Researcher: The target is a PAS domain-containing protein from Pelotomaculum.

Target sequence: MDRAVLISILESITHPIVFVDNQHIIRYVNKAAKEKYGKKGHLNLVGTSILQYHNDRSRKIILDTYEMLENSGEDEKLLVIKSAGQKILMRAVRDASGKLIGYYERFEP

Starting nanobody: QVQLQESGGGLVQAGGSLTLSCAVSGLIDSIGAMGWFRQAPGKEREFVAAIFSITGSTYYTDSVKGRFTISRDNAKNTVFLQMNSLKPEDTAVYYCAALTRGGPRNFLRPEHYNYWGQGTQVTVSS

Folding the sequences together gives this model.
Amino acid sequence: MDRAVLISILESITHPIVFVDNQHIIRYVNKAAKEKYGKKGHLNLVGTSILQYHNDRSRKIILDTYEMLENSGEDEKLLVIKSAGQKILMRAVRDASGKLIGYYERFEP
Amino acid sequence: QVQLQESGGGLVQAGGSLTLSCAVSGLIDSIGAMGWFRQAPGKEREFVAAIFSITGSTYYTDSVKGRFTISRDNAKNTVFLQMNSLKPEDTAVYYCAALTRGGPRNFLRPEHYNYWGQGTQVTVSS
């Protein structure tokens, strides 16, 4: 499958996708994420640390959850439940050998 | 490229305490978690406790919660297992182990740990 086709598929997904590497640096945002965070004034996300957009409590949750994924081999963990009941999960991204290469947020209504 | 050496094992009466130490050398930056495992005669090696390298978060098997504490001294590259309120069923060879970061590994599974110490005997008399 061509790289351009794979990117087009990601851009077509209606949920925000923000891919973050193992150094907690944002490396890819899809169209939905650009629209969501552009409305909040965040226009230059790629290349910045995800941690700078979070307070100390949220940063601790992110780092704890990431390290659990790193050391357990699990594919996802709950980060937070929003007041309306929406769940936000950290989803591991692994290469073909199973090595962790980063993560993104996944949402459940 | 990681070397582990346990110390502090011995004979202790039930209700007593021991502190195990694990000296860590080599490529310490590659370690995602340090664990303690134990193996009683005729039994499989079982998970006791782990400490994660970045956050310092700690995890314990149910039978040792409240009695055992894993900790580390990063200046000395040493991991400790403080064992209090010891019981005869805690009798085992205790192993220190290191889990390298980032792989598809589960810190609860001994077969997933990359480096092991030689073990130290803990014997709890009744």

Modeller: Every structure and outcome here is a prediction, and none rests on a binding measurement.

Researcher: Numbering each chain sequentially, the first nanobody mutant combines Ala33Leu in CDR1 with Asn106Tyr in CDR3. Ala33 grazes the target's Asn71, and Asn106 grazes its Asn71 and Ser72. What happens?

Modeller: The modelled interaction gets much weaker, and the nanobody has no reliable placement. There may be too little room for larger side chains beside target Asn71, though either mutation could be responsible. The starting sequence remains the working design.

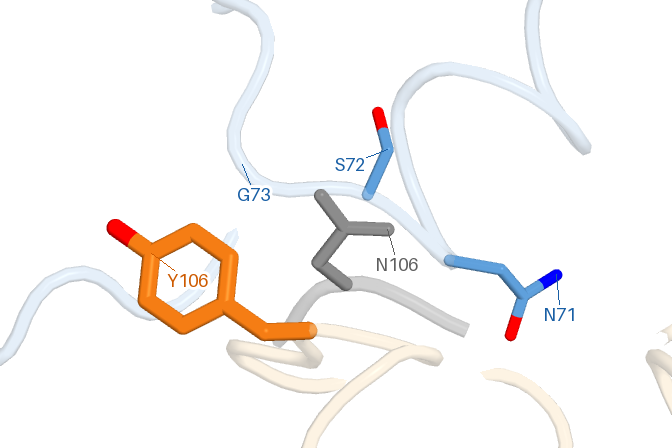
Asn106Tyr is shown beside target Asn71, Ser72 and Gly73, with the old side chain gray, the new one orange and target residues blue. Throughout, dashed lines are the polar contacts of just the one model drawn; the discussion ignores those that don't recur across predictions.

Researcher: What about Gly32Leu with Gly102Glu? In CDR1, the backbone of Gly32 hydrogen-bonds to target Asn71, while Gly102 in CDR3 brushes target Lys99 and Leu100.

Modeller: This mutant underperforms in silico by a wide margin. Its position is too uncertain to assign contacts. Glycine takes little space and permits unusual backbone angles, so a long side chain could crowd or reshape either loop.

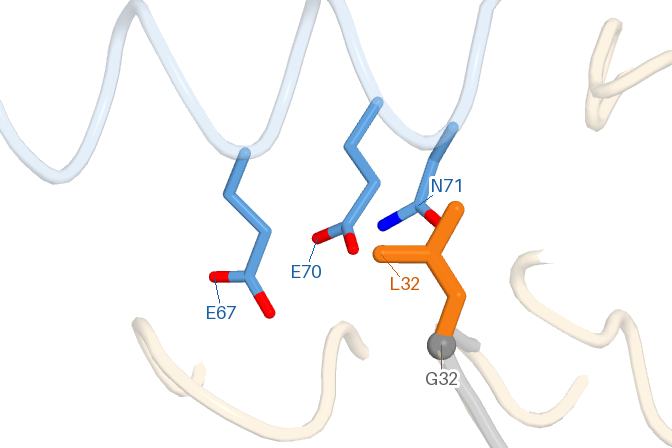
Gly32Leu is overlaid on the working design's pose near target Glu67, Glu70 and Asn71.

Researcher: Ser53 in CDR2 hydrogen-bonds through its backbone to target Glu67, and Arg101 in CDR3 forms a salt bridge with target Glu70. How do Ser53Phe and Arg101Asn fare?

Modeller: They leave the modelled interaction far weaker, with no dependable arrangement of the chains. Neutral asparagine cannot keep the salt bridge, and a phenyl ring might displace the backbone that meets target Glu67.

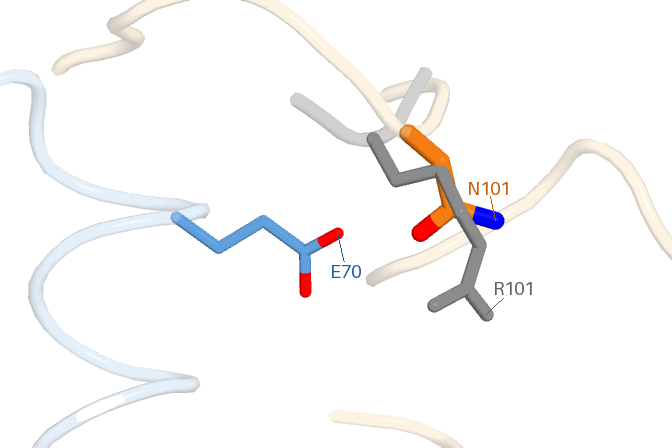
Arg101Asn appears with target Glu70, superimposed on the working design's pose.

Researcher: And Ser53Asn with Arg105Val? Both original residues use backbone hydrogen bonds, Ser53 to target Glu67 and Arg105, in CDR3, to the backbone of target Ser72 and Gly73.

Modeller: In silico, the pair greatly underperforms the working design, and its docking is unresolved. Side chains influence backbone shape, so branched valine may disturb the CDR3 pairing, or asparagine may alter the CDR2 turn.

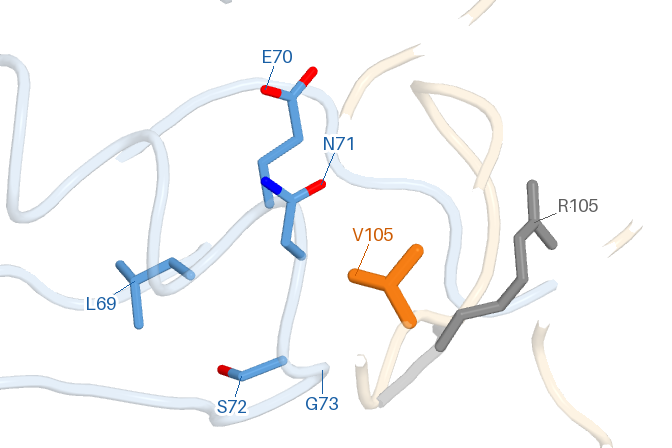
Arg105Val is laid onto the working design's pose beside target Leu69 through Gly73.

Researcher: Next is Phe52Met with Gly103Tyr. Phe52 in CDR2 rests against target Glu67, Met68 and Asn71, while Gly103 in CDR3 skims target Glu70, Arg94, Gly98 and Lys99.

Modeller: The modelled interaction weakens sharply, and no trustworthy complex emerges. Flexible methionine may cover the target helix less well than a flat ring, and tyrosine may not fit where glycine sits.

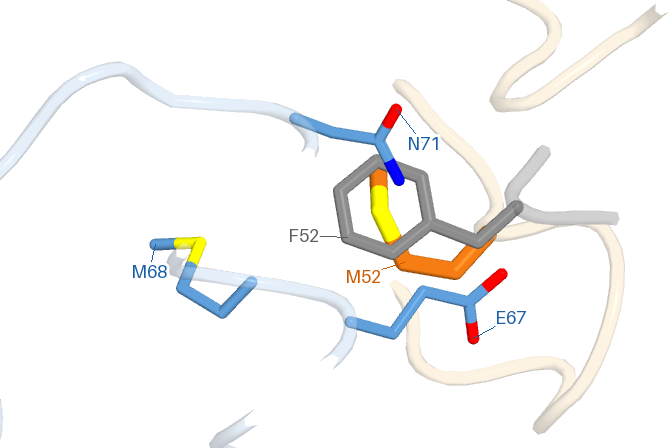
Phe52Met is shown with target Glu67, Met68 and Asn71.

Researcher: Suppose the mutations are Phe52Tyr and Gly102Ser, changing the ring against target Glu67, Met68 and Asn71 and the glycine just touching target Lys99 and Leu100.

Modeller: That mutant also underperforms heavily in silico, and it cannot be placed with confidence. Tyrosine adds only a hydroxyl, but burying one without a partner can be costly. The serine could equally be at fault, by restricting CDR3.

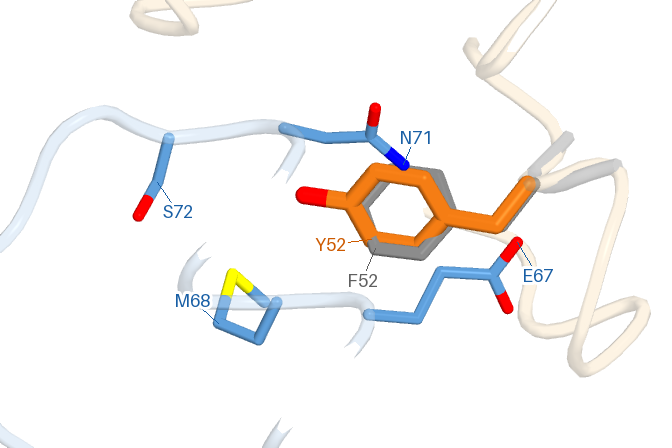
Phe52Tyr is overlaid on the working design's pose among target Glu67, Met68, Asn71 and Ser72.

Researcher: What do Ala33Met and Arg101Tyr do? The alanine has only a glancing contact with target Asn71, and the arginine pairs with target Glu70.

Modeller: The modelled interaction becomes much weaker, leaving the new contacts unknown. Tyrosine lacks the positive charge that complements the glutamate, and methionine might crowd the target helix. The working design is still the starting one.

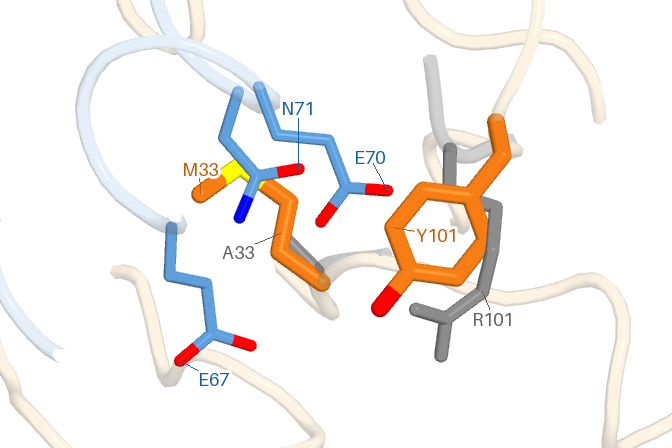
Arg101Tyr and Ala33Met are superimposed on the working design's pose near target Glu67, Glu70 and Asn71.

Researcher: Consider Pro104Tyr and Phe107Tyr, both in CDR3. Pro104 lies against target Gly98. Phe107 sits on target Met68, Asn71 and Ser72, with its backbone hydrogen-bonded to that of Asn71.

Modeller: This mutant outperforms the working design in silico. Tyr104 reaches target Gly73 as well as Gly98, Tyr107 keeps the phenylalanine's contacts, and the binder's Asn106 now settles against target Ser72. Glycines leave the target's backbone exposed, which may suit a broad ring, though the gain cannot be assigned to either mutation alone. Both enter the working design.

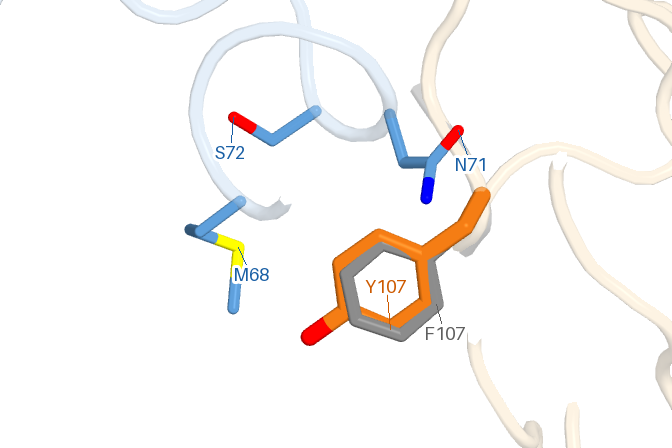
Phe107Tyr is shown against target Met68, Asn71 and Ser72.

Researcher: From that design, what about Gly32Ala with Gly102Asp? Gly32 has its backbone hydrogen bond to target Asn71, and Gly102 now has no consistent contact.

Modeller: The modelled interaction gets far weaker, with no clear binding position. The contacts do not explain so large a loss. Gly102 might matter for the shape of CDR3 even without touching the target.

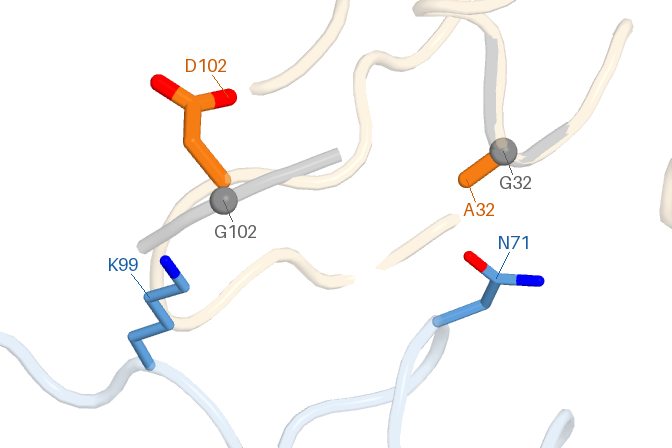
Gly32Ala and Gly102Asp are laid onto the working design's pose with target Asn71 and Lys99.

Researcher: How does Phe52Met do alongside Asn106Leu? Phe52 covers target Glu67, Met68 and Asn71, and Asn106 leans on target Ser72.

Modeller: It falls far short of the working design in silico, and the geometry of the complex is uncertain. Methionine at 52 has now lost with different partners, which suggests the ring matters, although leucine also removes a polar group beside the target's serine.

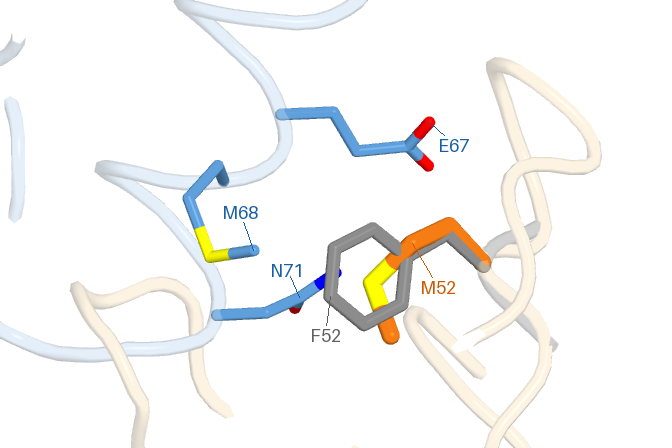
Phe52Met is superimposed on the working design's pose beside target Glu67, Met68 and Asn71.

Researcher: Take Gly32Pro and Tyr59Ile. The glycine's backbone bonds to target Asn71, and Tyr59 in CDR2 presses against target Met68.

Modeller: Together they greatly weaken the modelled interaction, and no reliable contacts can be read. Proline restricts the backbone and has no amide hydrogen to donate, which could break the bond to Asn71. The shorter isoleucine may also fail to reach the methionine.

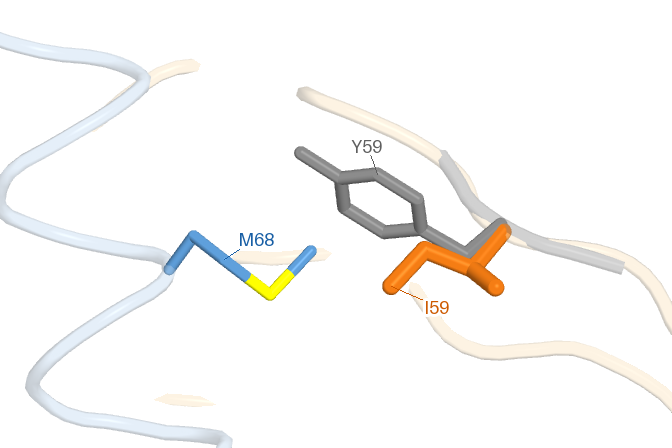
Tyr59Ile is overlaid on the working design's pose next to target Met68.

Researcher: What of Phe52His with Tyr107Trp? Both existing rings touch target Met68 and Asn71, with Phe52 also meeting target Glu67 and Tyr107 target Ser72.

Modeller: The mutant underperforms severely in silico and finds no convincing placement. Histidine is smaller and more polar than phenylalanine, while tryptophan is bulkier than tyrosine, so either could spoil the shared fit around target Met68.

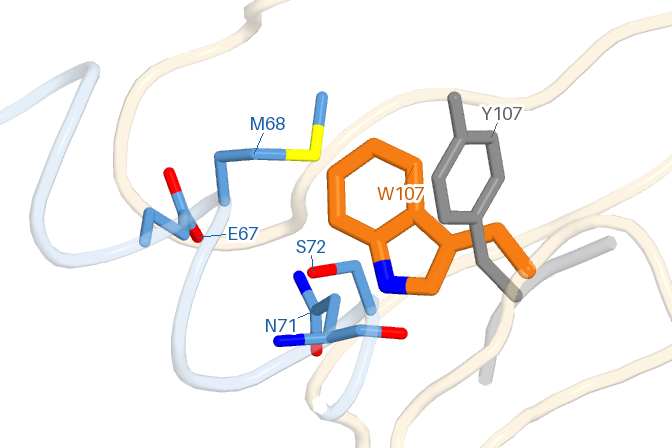
Tyr107Trp is laid onto the working design's pose among target Glu67, Met68, Asn71 and Ser72.

Researcher: And if Phe52His comes with Tyr104Lys? That changes the ring on target Glu67, Met68 and Asn71, and the one on target Gly73 and Gly98.

Modeller: Again the modelled interaction is much weaker, and where the lysine would sit is unclear. Histidine is common to this mutant and the previous one, making it a plausible cause, so the result says little about positive charge at 104.

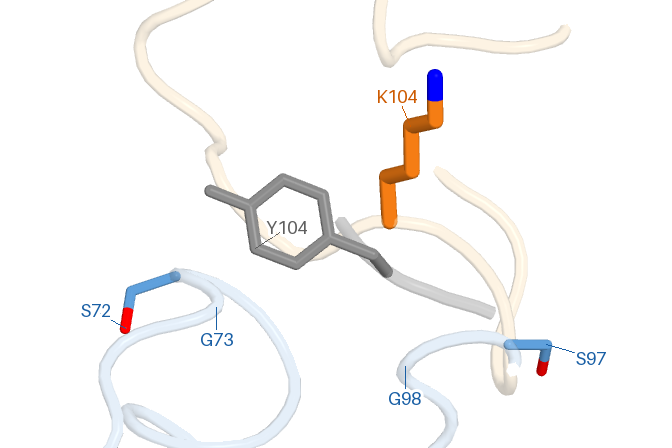
Tyr104Lys is superimposed on the working design's pose near target Ser72, Gly73, Ser97 and Gly98.

Researcher: Now Ala33Tyr and Phe52Gln. Ala33 lightly touches target Asn71, which Phe52 contacts along with target Glu67 and Met68.

Modeller: In silico, this one underperforms by a long way, without a well-defined complex. Glutamine gives up the aromatic surface at 52, and a ring at 33 may add crowding instead of replacing it.

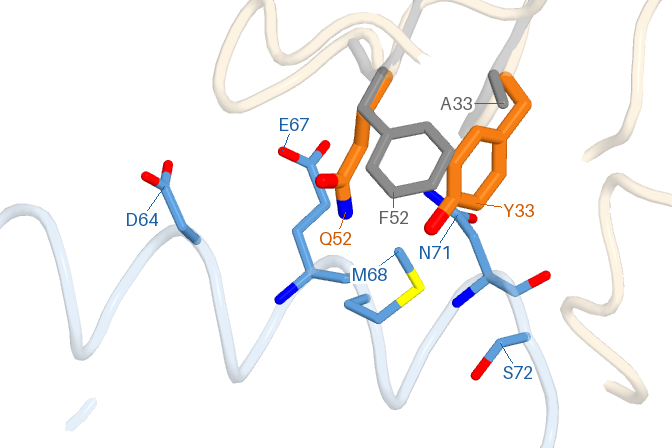
Phe52Gln and Ala33Tyr are overlaid on the working design's pose with target Asp64, Glu67, Met68, Asn71 and Ser72.

Researcher: What follows from Ser53Arg with Thr55Ser in CDR2? Both original backbones hydrogen-bond to target Glu67. Thr55 also bonds to it through its side chain, and nestles against target Leu63, Asp64 and Glu67.

Modeller: A far weaker modelled interaction follows, with the nanobody's position in doubt. Serine keeps the hydroxyl but loses a methyl group that probably helps packing. Arginine complements an acidic surface in principle, but may be too large for this turn.

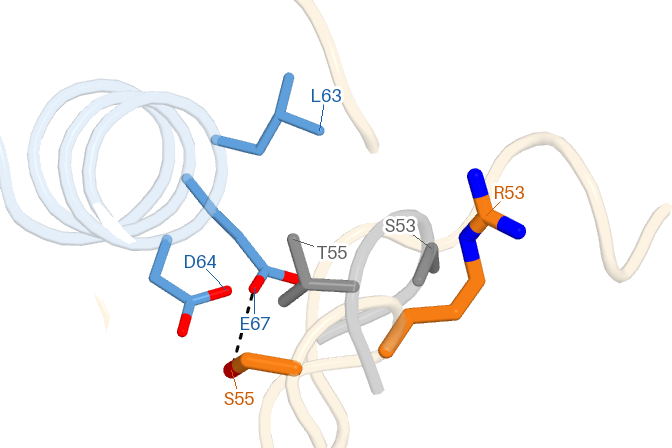
Thr55Ser and Ser53Arg are shown with target Leu63, Asp64 and Glu67.

Researcher: How about Gly32Ser with Tyr104Arg? Gly32 meets target Asn71 through its backbone, and Tyr104 lies across target Gly73 and Gly98.

Modeller: The modelled interaction gets stronger. Ser32 keeps the backbone bond to target Asn71 and adds a side-chain hydrogen bond to it. Arg104 still lies against both target glycines, hydrogen-bonds to their backbones and forms a salt bridge with target Asp75. It also comes near the like charge of target Arg94, a cost the new polar contacts seem to outweigh. The contributions of the mutations cannot be separated, and both join the working design.

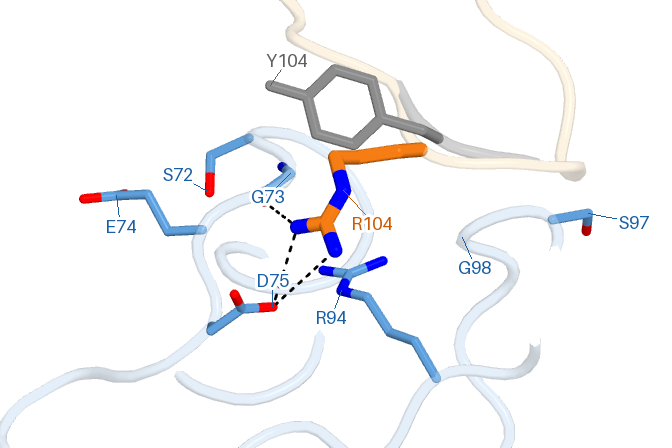
Tyr104Arg is shown among target residues including Gly73, Asp75, Arg94 and Gly98.

Researcher: On that background, what do Ser53Asn and Arg105Leu give? The backbone of Ser53 bonds to target Glu67, and that of Arg105 to target Ser72 and Gly73.

Modeller: They underperform the working design by a large margin in silico, with no credible docking. This echoes Ser53Asn with Arg105Val. Either the asparagine or the loss of arginine might unsettle a loop whose backbone meets the target.

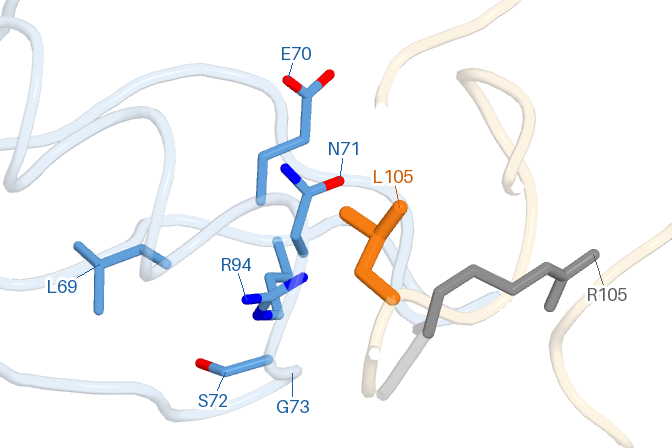
Arg105Leu is laid onto the working design's pose beside target Leu69 through Gly73 and Arg94.

Researcher: And Thr55Asp with Arg101Met? Thr55 now touches target Leu63 and Asp64 and hydrogen-bonds to target Asp64 and Glu67. Arg101 lies along target Glu70 in a salt bridge.

Modeller: The modelled interaction weakens greatly, and the contacts cannot be resolved. Charge is a likely reason, since aspartate brings a negative group toward acidic residues, while methionine removes the positive partner of target Glu70.

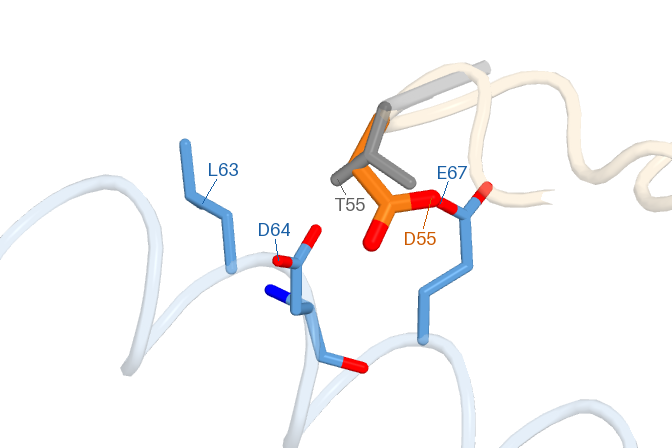
Thr55Asp is superimposed on the working design's pose near target Leu63, Asp64 and Glu67.

Researcher: What about Arg104Asn with Asn106Arg? Arg104 engages target Gly73, Asp75 and Gly98, close to target Arg94, and Asn106 rests on target Ser72.

Modeller: This mutant underperforms heavily in silico. Asn104 makes no lasting contact, Arg106 still rests on target Ser72, and the binder's Arg105 gains packing and a salt bridge with target Glu70. That apparently does not make up for the contacts lost at 104, where asparagine is shorter and uncharged. The working design stays as it is.

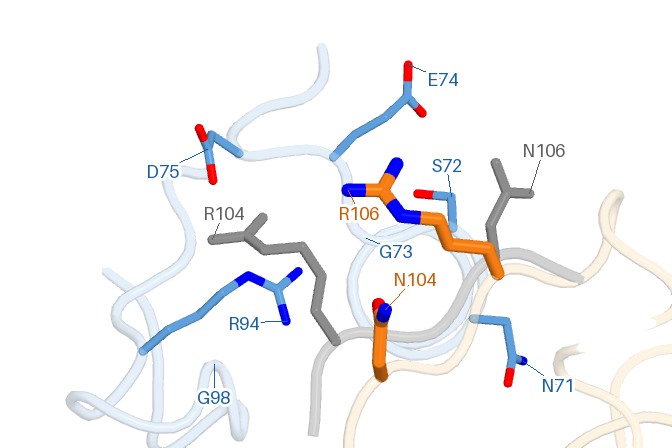
Arg104Asn and Asn106Arg are shown with target Asn71 through Asp75, Arg94 and Gly98.

Researcher: Which design is best overall?

Modeller: It is the one carrying Gly32Ser, Pro104Arg and Phe107Tyr, with position 104 reached by way of tyrosine. It far outperforms the starting nanobody in silico, and its interface is predicted with confidence.

Final sequence: QVQLQESGGGLVQAGGSLTLSCAVSGLIDSISAMGWFRQAPGKEREFVAAIFSITGSTYYTDSVKGRFTISRDNAKNTVFLQMNSLKPEDTAVYYCAALTRGGRRNYLRPEHYNYWGQGTQVTVSS

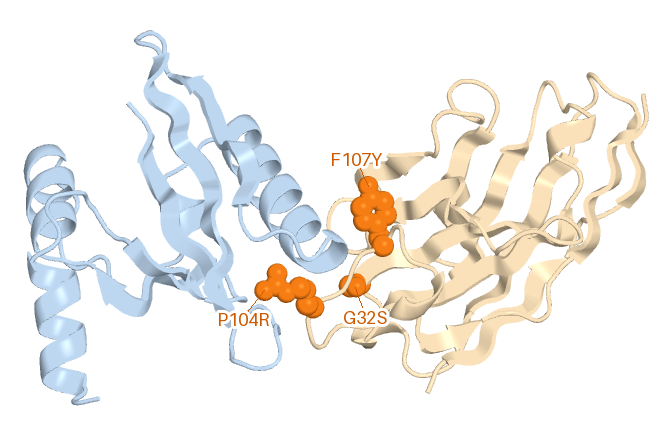
The whole final complex is shown with the target pale blue, the binder pale orange and the side chains that differ from the start as orange spheres.

Researcher: So what does this target want from a binder?

Modeller: The predictions favor hydrogen-bond donors and positive charge along the acidic part of its helix. The binder's backbone at Ser53, Ile54 and Thr55 meets target Glu67, the hydroxyls of Thr55 and Ser57 meet target Asp64, and Arg101 pairs with target Glu70. Around target Met68 they favor aromatic rings, supplied by the binder's Phe52, Tyr59 and Tyr107. Target Asn71 is a hub, contacted by the binder's Phe52, Leu99 and Tyr107 and by a small, polar serine at 32.

Beyond the helix, they favor a side chain at binder position 104 that spans target Gly73 and Gly98, especially arginine, which also reaches target Asp75. The binder's backbone at 105 and 107 stays paired with the target's from Asn71 to Gly73.

They argue against replacing the binder's Phe52 or Arg101, placing an acid at 55, putting leucine or proline at 32, or enlarging Ala33, Ser53, Gly102 or Gly103. Every mutation comes paired with another, so these cautions are inferences. Overall, the predictions favor keeping the aromatic cluster and the small loop residues while adding polar contacts around them.